# A nanobody against a YheU family protein

The target was a small YheU family protein from Oceanospirillales.

Target sequence: MIIPPNMLEEATLKNLVEEFVTRNGTDNGDDSSLQQRVNAVMNQLALKQVVIVYDDVTETANIVPADTVAMA

Starting nanobody: QVQLQESGGGLVQAGGSLRLSCAASGRTFSNYMMGWFRQAPGKEREFVATVSRRGDFLVYADFVKGRFTLSRDNAKNMVYLQMNSLKPEDTAVYYCGAYQRRGGLYDMDDPDYWGQGTQVTVSS

This is the structural model for those sequences.
Amino acid sequence: MIIPPNMLEEATLKNLVEEFVTRNGTDNGDDSSLQQRVNAVMNQLALKQVVIVYDDVTETANIVPADTVAMA
Amino acid sequence: QVQLQESGGGLVQAGGSLRLSCAASGRTFSNYMMGWFRQAPGKEREFVATVSRRGDFLVYADFVKGRFTLSRDNAKNMVYLQMNSLKPEDTAVYYCGAYQRRGGLYDMDDPDYWGQGTQVTVSS
Repeated sequence: MIIPPNMLEEATLKNLVEEFVTRNGTDNGDDSSLQQRVNAVMNQLALKQVVIVYDDVTETANIVPADTVAMA
Repeated sequence: QVQLQESGGGLVQAGGSLRLSCAASGRTFSNYMMGWFRQAPGKEREFVATVSRRGDFLVYADFVKGRFTLSRDNAKNMVYLQMNSLKPEDTAVYYCGAYQRRGGLYDMDDPDYWGQGTQVTVSS
């Protein structure tokens, strides 16, 4: 299920993005804060470069590249 | 199989509140994501909100966010839609829906089971 970011409550969206950032373990550049990485992903969502997908079997939400999902 | 029955609709003045209920029958209610939809006369049915099986993941249409609150009580096989700050454009028949489909991508607008609907009318 593809979820538009604006259909999530702000706290839910932020927690999802924070989990995505933490899970990917991409801190190999500098002293970027968690918030700076969260903001970068929020911008990618706004630009529709990535999308939110909810899987009701695993009961998880994931952020994946937009070109990996079927168009609605 | 699940059967859904909505209740709690009615006539309310703008700025008022209503609480819709959806009673589900069946042993597997907790296995369904649940949603609310609405259809105004002459318009297509539109998504309002969904809640995950455990109640911990909530999606709201942008036009209701901040005004409507969706919750579920799996012990009672109930889903609730608390509607506050109602506007005349919220006038519609409201439908409860259940999603049986699992895994892969599926459409948020296409639940597998529907209730019969409850009329909500908001007057100015």

The site combined the target's N-terminal stretch, from Met1 to Thr12, with a strand and loop region running from Tyr54 to Ala61. The former offered hydrophobic side chains such as Met1, Ile3, Met7 and Leu8, while the latter included the acidic Asp56 and Glu59. The nanobody met this surface with its three CDR loops and some framework residues, numbered here sequentially along the chain.

All structures were computed, and the effect of each sequence change was inferred from those predictions, with nothing measured. Each step modified the best design so far, called the incumbent.

## CDR3 beside Asp56 and Val57

The first step introduced G103P, and what came out was no shift in predicted binding. The binder's Gly103, in CDR3, had made a backbone hydrogen bond to the target's Asp56. Proline, which has no amide hydrogen to donate, lacked that bond and only grazed the target's Val57. Meanwhile the binder's Arg53 gained packing and a salt bridge with Asp56, which may have offset the loss. The starting design remained the incumbent.

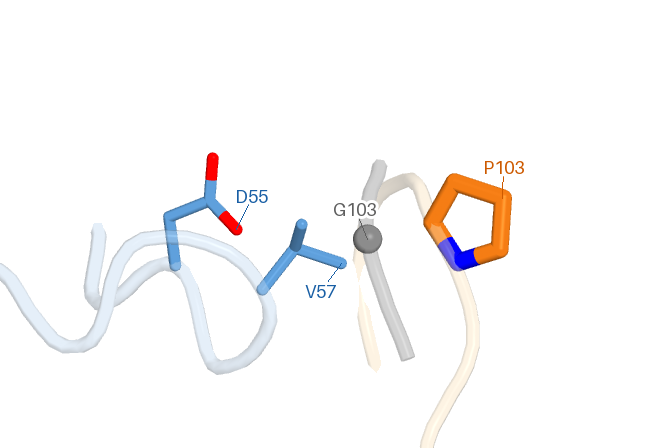
G103P near the target's Asp55 and Val57, with the old side chain in gray, the new one in orange and target residues in blue. Throughout, dashed lines are the polar contacts of just the one model drawn; the discussion ignores those that don't recur across predictions.

In terms of predicted binding, G103D left the nanobody on par with the incumbent. Aspartate also gave up the backbone bond to the target's Asp56 and just brushed Val57, and the binder's Arg53 again formed a salt bridge with Asp56. With such different replacements tolerated, the glycine's hydrogen bond appeared dispensable. The substitution was not kept.

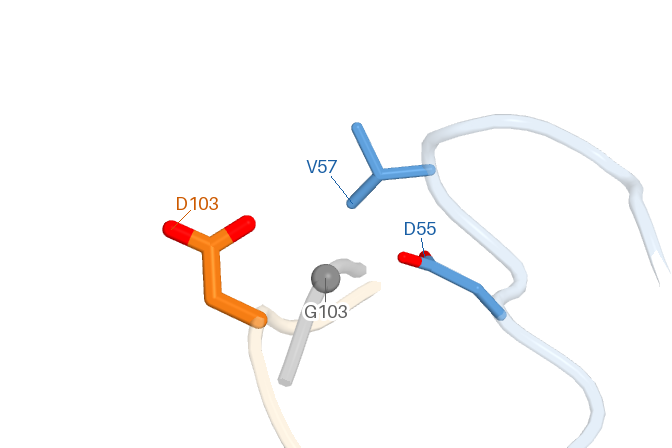
G103D with the target's Asp55 and Val57.

At the next step, R102G left the computed affinity as it was. The binder's Arg102 had made only glancing contact with the target's Asp56 and Val57, and glycine did the same. Although it lay near an acidic residue, the arginine had formed no salt bridge, so there was probably little to lose. The incumbent stood.

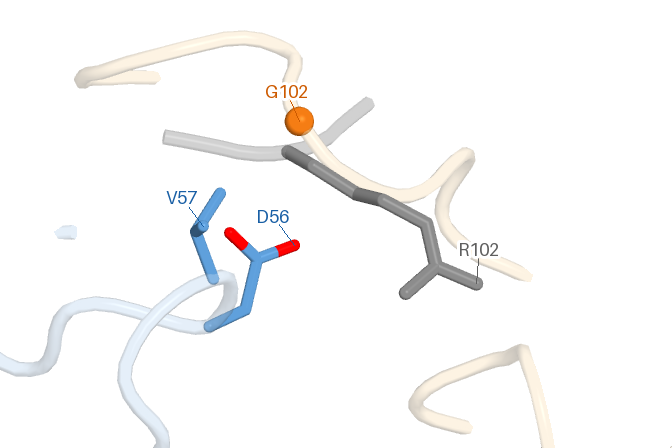
R102G with the target's Asp56 and Val57.

Y106Q made the nanobody bind the target better in the model. The binder's Tyr106 had packed against the target's Met1 and Asp56 and hydrogen-bonded to Asp56. The slimmer glutamine kept only the Met1 contact, while the binder's Arg53 gained a salt bridge to Asp56. That bridge had also appeared in both position 103 variants without benefit, so it could not explain the gain alone. Perhaps the bulky ring had fitted poorly despite its contacts. This design became the incumbent.

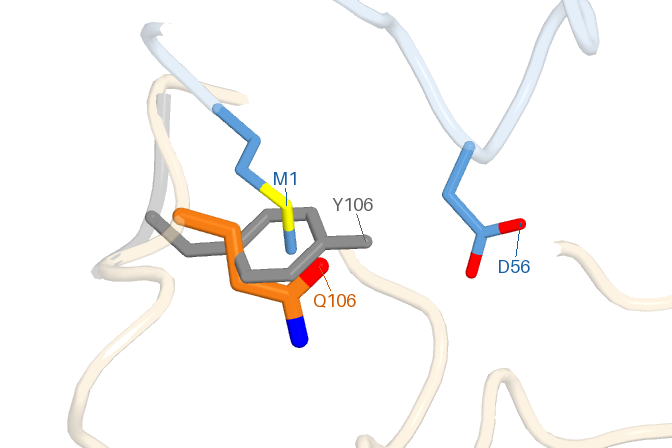
Y106Q with the target's Met1 and Asp56.

D109N was likely a wash for predicted binding. Neither aspartate nor asparagine at this CDR3 position held a steady contact with the target. Removing a negative charge here apparently mattered little, even against an acidic partner, and Asp109 stayed.

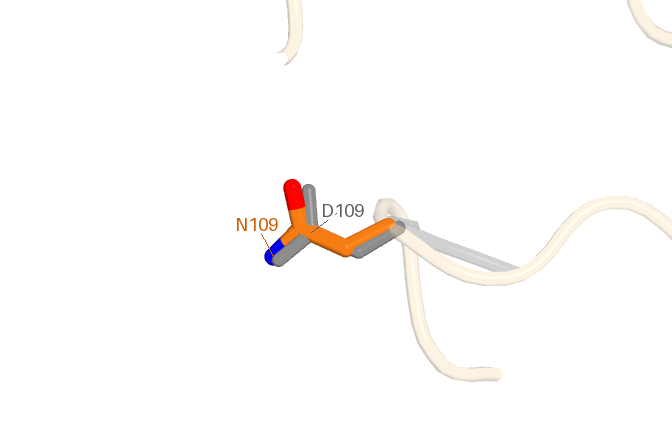
D109N, with no target residue close enough to be drawn.

Introducing N31D, L105Y and Q106Y together gave a decline in predicted binding. The binder's position 31, in CDR1, had no steady target contact before or after. In CDR3, Leu105 had rested against the target's Met1 and Ile2, whereas the larger tyrosine lay against Val53 and Val69. The restored Tyr106 regained its packing and hydrogen bond with Asp56 and added a backbone bond to Ile2, and the binder's Met108 reached the target's Pro4.

New contacts therefore did not guarantee a better design. Moving residue 105 off the target's N-terminus or undoing Y106Q could each have been costly, but this step could not separate them. None of the substitutions was kept.

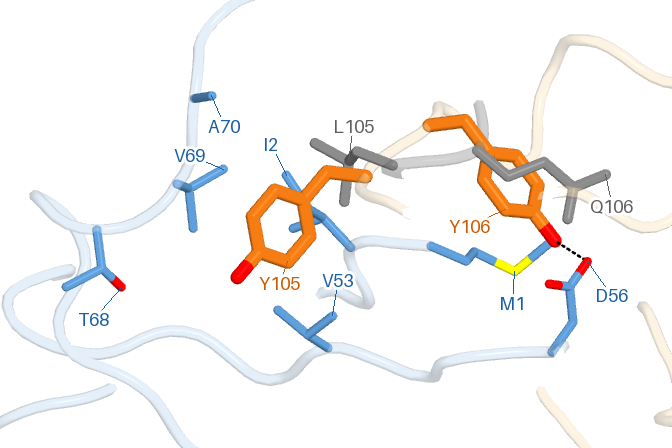
L105Y and Q106Y with target residues including Met1, Ile2, Val53, Asp56 and Val69.

## Around Met1, Tyr54 and Asp56

For binding the target, S52M presumably made the nanobody inferior to the incumbent. The binder's Ser52, in CDR2, had only skimmed the target's Tyr54, and methionine packed against it. The binder's Phe57 also picked up the target's Thr12, but Arg101 lost its contact with Val57. A long side chain here may have nudged the neighbouring loops out of their preferred fit, and the serine was retained.

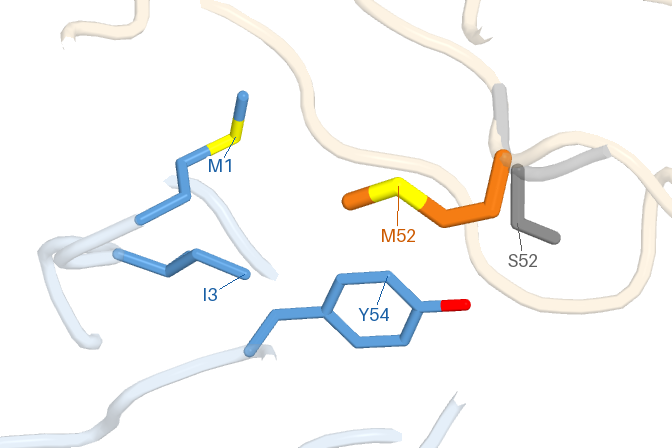
S52M with the target's Met1, Ile3 and Tyr54.

The next substitution, Y99L, weakened the predicted affinity. The binder's Tyr99, in CDR3, had packed against the target's Met1, while leucine made no steady contact. Nearby, the binder's Leu105 lost the target's Ile2, and Met108 traded Met7 for Ile3, although Arg53 gained packing on Asp56. The aromatic ring may have helped organise CDR3 around the target's N-terminus, a job the shorter leucine seemed unable to do. The incumbent was unchanged.

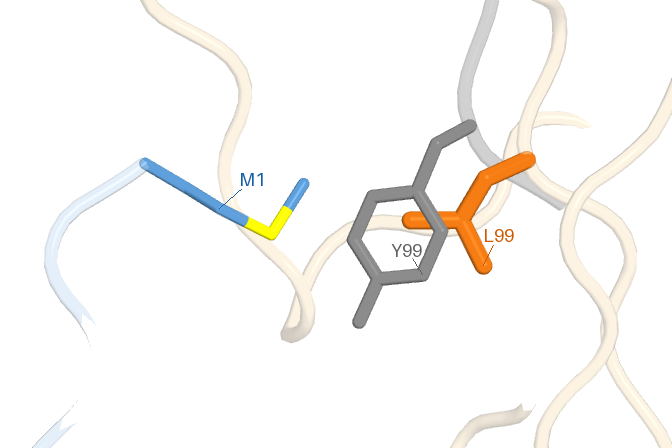
Y99L with the target's Met1.

M33F made the nanobody bind far worse in the model. The binder's Met33, in CDR1, had touched the target's Met1, Tyr54 and Asp56. Phenylalanine kept Met1 and Tyr54 but lost Asp56, and the binder's Arg101 came away from Val57. A rigid ring probably suited this junction of hydrophobic and acidic surface less well than a flexible chain did. It was discarded.

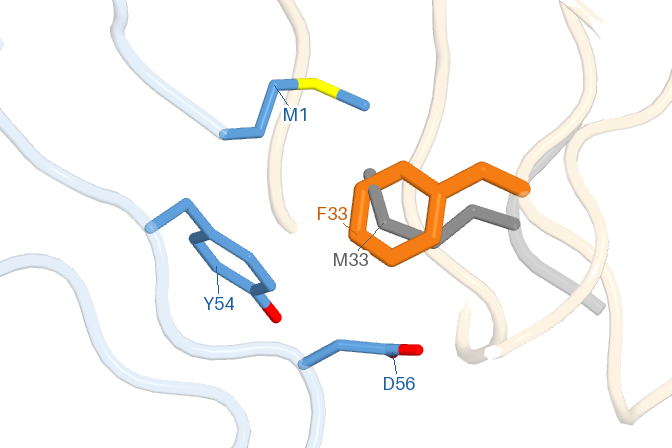
M33F with the target's Met1, Tyr54 and Asp56.

R101P was likely neutral for predicted binding. The binder's Arg101, in CDR3, had packed against the target's Asp56 and Val57, which proline hardly reached. In exchange, the backbones of binder residues 102 and 103 bonded to Asp56, and Arg53 bonded to the Val57 backbone. Arg53 also lost its Asp56 salt bridge, and Leu105 lost the target's Ile2. Gains and losses seemed to cancel, and the incumbent stayed.

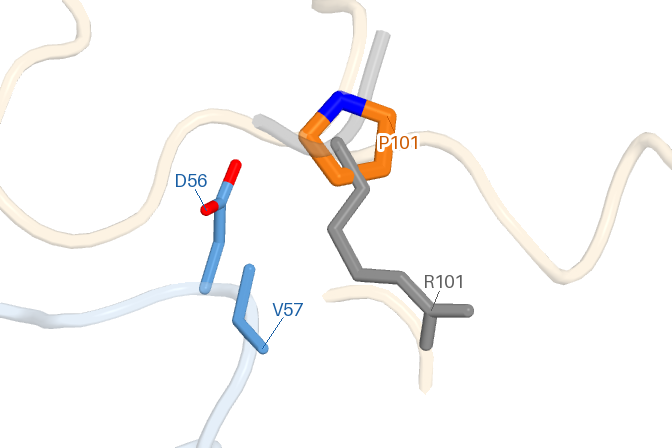
R101P with the target's Asp56 and Val57.

Introducing M33R, G103P and D107S together gave an improvement in predicted binding. The binder's Arg33 kept methionine's packing against the target's Met1 and Asp56, gave up Tyr54, and added a salt bridge to Asp56. Pro103 packed against Val57, which glycine had by then only grazed. Position 107 had no steady contact as either aspartate or serine.

The surroundings rearranged too. The binder's Arg53 released Asp56, Tyr99 left Met1, and Arg101 bonded to the backbone of Asp56 and Val57 while forming a salt bridge with Glu59. Arginine at 33 made chemical sense, with a hydrocarbon stem for Met1 and a charged tip for Asp56. G103P had also been neutral alone in the starting design, but no variant isolated the source of this gain. All three substitutions passed into the new incumbent.

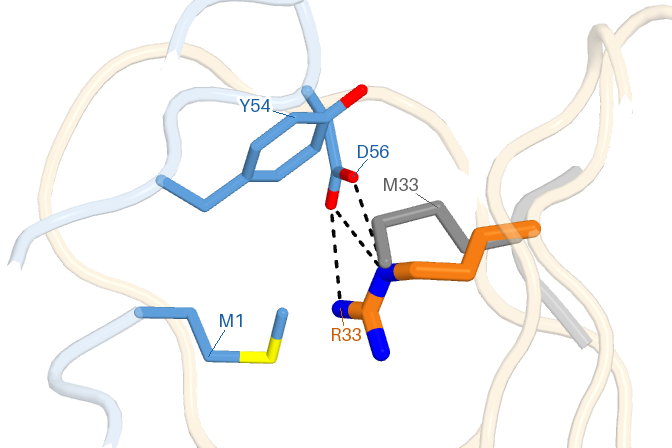
M33R with the target's Met1, Tyr54 and Asp56.

In terms of predicted binding, N31D on its own put the nanobody level with the incumbent. Once again, neither residue at this CDR1 position engaged the target steadily. This suggested that the earlier decline involving N31D had come from its CDR3 companions, although the background had since changed. Asn31 was retained.

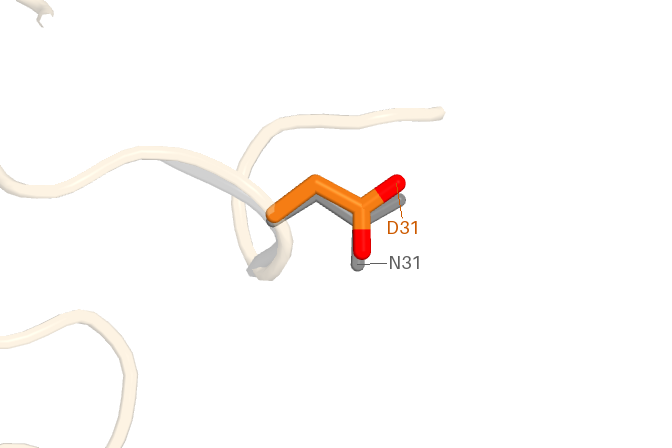
N31D, with no target residue near enough to be shown.

## CDR2 and the surface from Ile3 to Ala61

The next step, F57P, sharply weakened the predicted affinity. The binder's Phe57, in CDR2, had lain across the target's Ile3, Leu8, Tyr54 and Ala61, spanning both parts of the site. With proline, the model could not place the binder confidently, so no new contacts could be read. Losing the large hydrophobic ring, constraining the loop's backbone, or both could have been responsible. Phe57 stayed.

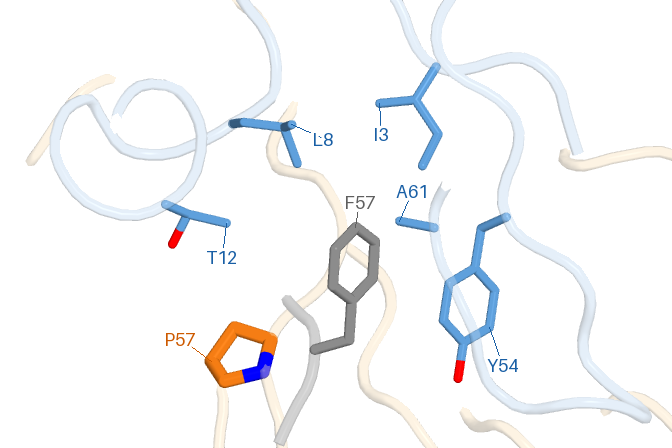
F57P, laid onto the incumbent's pose, with the target's Ile3, Leu8, Thr12, Tyr54 and Ala61.

L58I made the nanobody bind no differently in the model. The binder's Leu58 had lightly touched the target's Met7 and Leu8, and isoleucine brushed only Leu8. Despite sitting next to Phe57, this position seemed peripheral enough to accept either shape. The incumbent was kept.

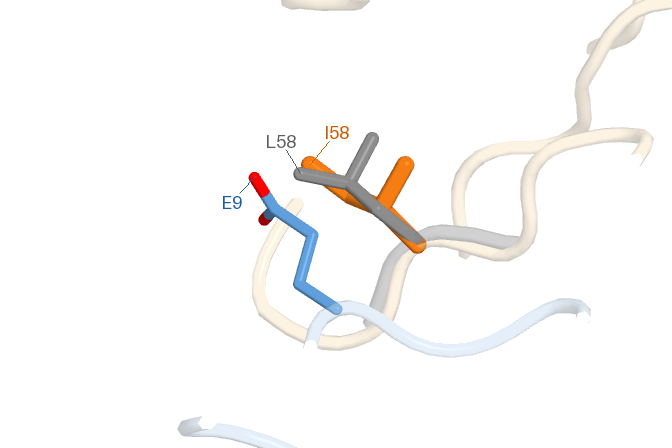
L58I with the target's Glu9.

The combination of S52R, R53W and Q106R was a large predicted setback. The binder's Arg52 packed against the target's Tyr54 and bonded to the Glu59 backbone, going beyond serine's slight contact. Trp53, however, scarcely met Glu59, where arginine had provided packing and a salt bridge. Position 106 stayed marginal to Met1, Ile2 and Asp56. Elsewhere, the binder's Arg33 lost packing on Asp56, while Phe57 gained the target's Thr12 and Asp62 bonded to its Asn6.

Losing the charge pair at 53 was a plausible cause, as was crowding at 52, in keeping with S52M. The effects could not be separated, and the whole set was dropped.

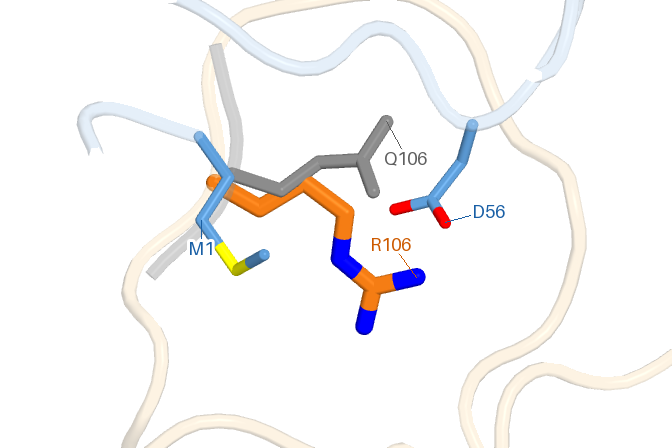
Q106R with the target's Met1 and Asp56.

Introducing F57L, Q106Y and M108L brought a steep decline in predicted binding. The binder's Leu57 retained the target's Tyr54 but no longer reached Ile3, Leu8 or Ala61. Leu108 held Met1 and Met7 but lost methionine's contact with Ile3. Tyr106 hydrogen-bonded to Asp56, which glutamine had only brushed. The binder's Leu105 also moved from Met1 and Ile2 to Val69, and Arg101 lost its Glu59 salt bridge. Poorer coverage of the hydrophobic surface offered a reasonable explanation, though no single substitution could be blamed. The incumbent stood.

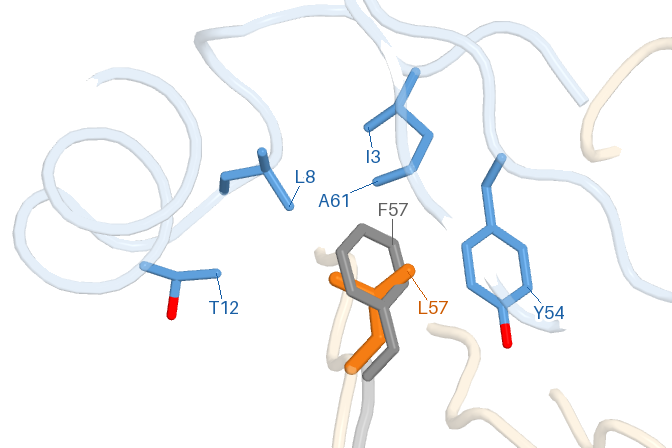
F57L with the target's Ile3, Leu8, Thr12, Tyr54 and Ala61.

## The loop from Asp56 to Glu59

For binding the target, R101V presumably made the nanobody superior to the incumbent. The binder's Arg101 had bonded to the backbone of the target's Asp56 and Val57 and paired with Glu59. Valine simply packed against Asp56 and Val57. The binder's Arg53 took over those backbone bonds, and Ser52 settled against Tyr54.

The two arginines may have been competing for the same loop, so a compact hydrophobic residue could have freed Arg53 while still covering Val57. Proline, neutral here in an earlier background, had made little such contact. The valine design became the incumbent.

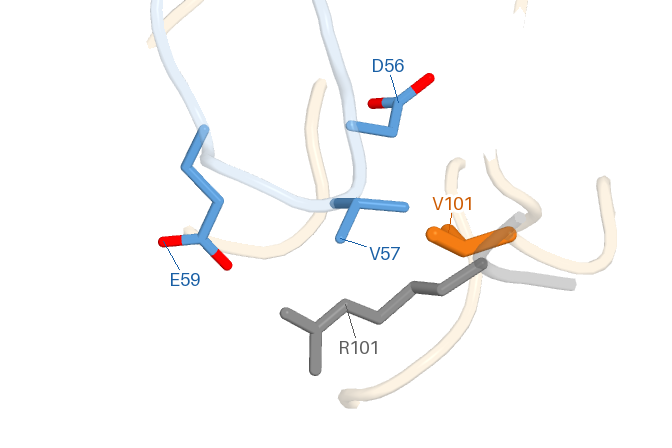
R101V with the target's Asp56, Val57 and Glu59.

Together, R33M, Q106Y and S107D greatly weakened the predicted affinity. These returned the binder's starting residues to their positions. Met33 regained the target's Tyr54 and kept Met1 and Asp56, but could not form arginine's salt bridge. Tyr106 packed against Met1 and Asp56, which glutamine had only skimmed, and Asp107 lacked serine's faint touch on Met1. The binder's Arg53 formed a salt bridge with Asp56 but lost its bond to the Val57 backbone. The result supported Arg33, Gln106 and Ser107 as a group without ranking them, and the incumbent kept all three.

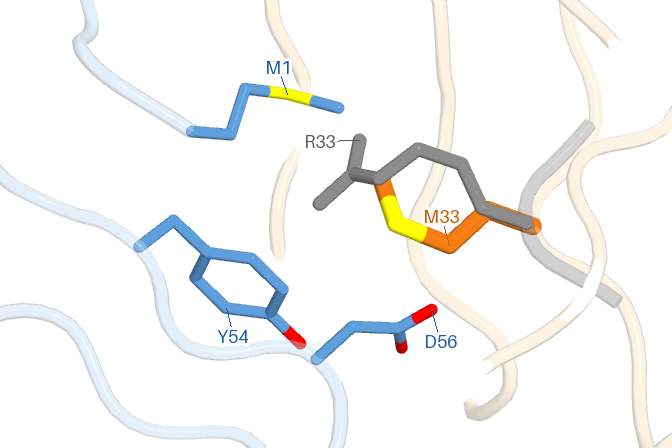
R33M with the target's Met1, Tyr54 and Asp56.

## The assembled interface

The best design overall carried M33R, R101V, G103P, Y106Q and D107S. It was predicted to bind far better than the starting nanobody, with a confidently modelled interface.

Final nanobody: QVQLQESGGGLVQAGGSLRLSCAASGRTFSNYRMGWFRQAPGKEREFVATVSRRGDFLVYADFVKGRFTLSRDNAKNMVYLQMNSLKPEDTAVYYCGAYQVRPGLQSMDDPDYWGQGTQVTVSS

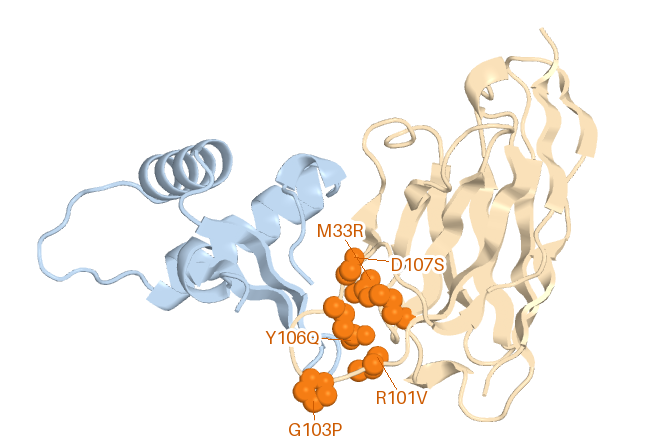
The whole final complex, with the target in pale blue, the binder in pale orange and the side chains that differ from the start as orange spheres.

## What this target wanted from a binder

The predictions favored broad hydrophobic coverage of the target's N-terminal stretch. The binder's Phe57 supplied a large ring across Ile3, Leu8, Tyr54 and Ala61, while Leu105 covered Met1 and Ile2, and Met108 covered Met1, Ile3 and Met7. The binder's Phe47, Val59, Tyr60 and Lys65 added packing and bonds to the target's backbone, but were never varied.

At the acidic loop, the predictions favored carefully placed positive charge: binder Arg33 against Asp56, and Arg53 against Glu59 and the loop's backbone, alongside the untested Arg54. Position 101 did better with a compact valine than with another arginine. Small serine at 52, glutamine at 106 and tyrosine at 99 were also preferred, although Tyr99 no longer packed on the target in the final design. Positions 31, 58, 102 and 109 tolerated the substitutions tried.

The changes to avoid were phenylalanine at 33, long side chains at 52, leucine at 99, a return to tyrosine at 106 and proline at 57. Leucine at 57 or 108, tryptophan at 53 and tyrosine at 105 were suspect, but had appeared only in combinations. Extra contacts alone were a poor guide, since both favorable single substitutions gave up direct polar bonds while a neighbouring arginine gained new ones.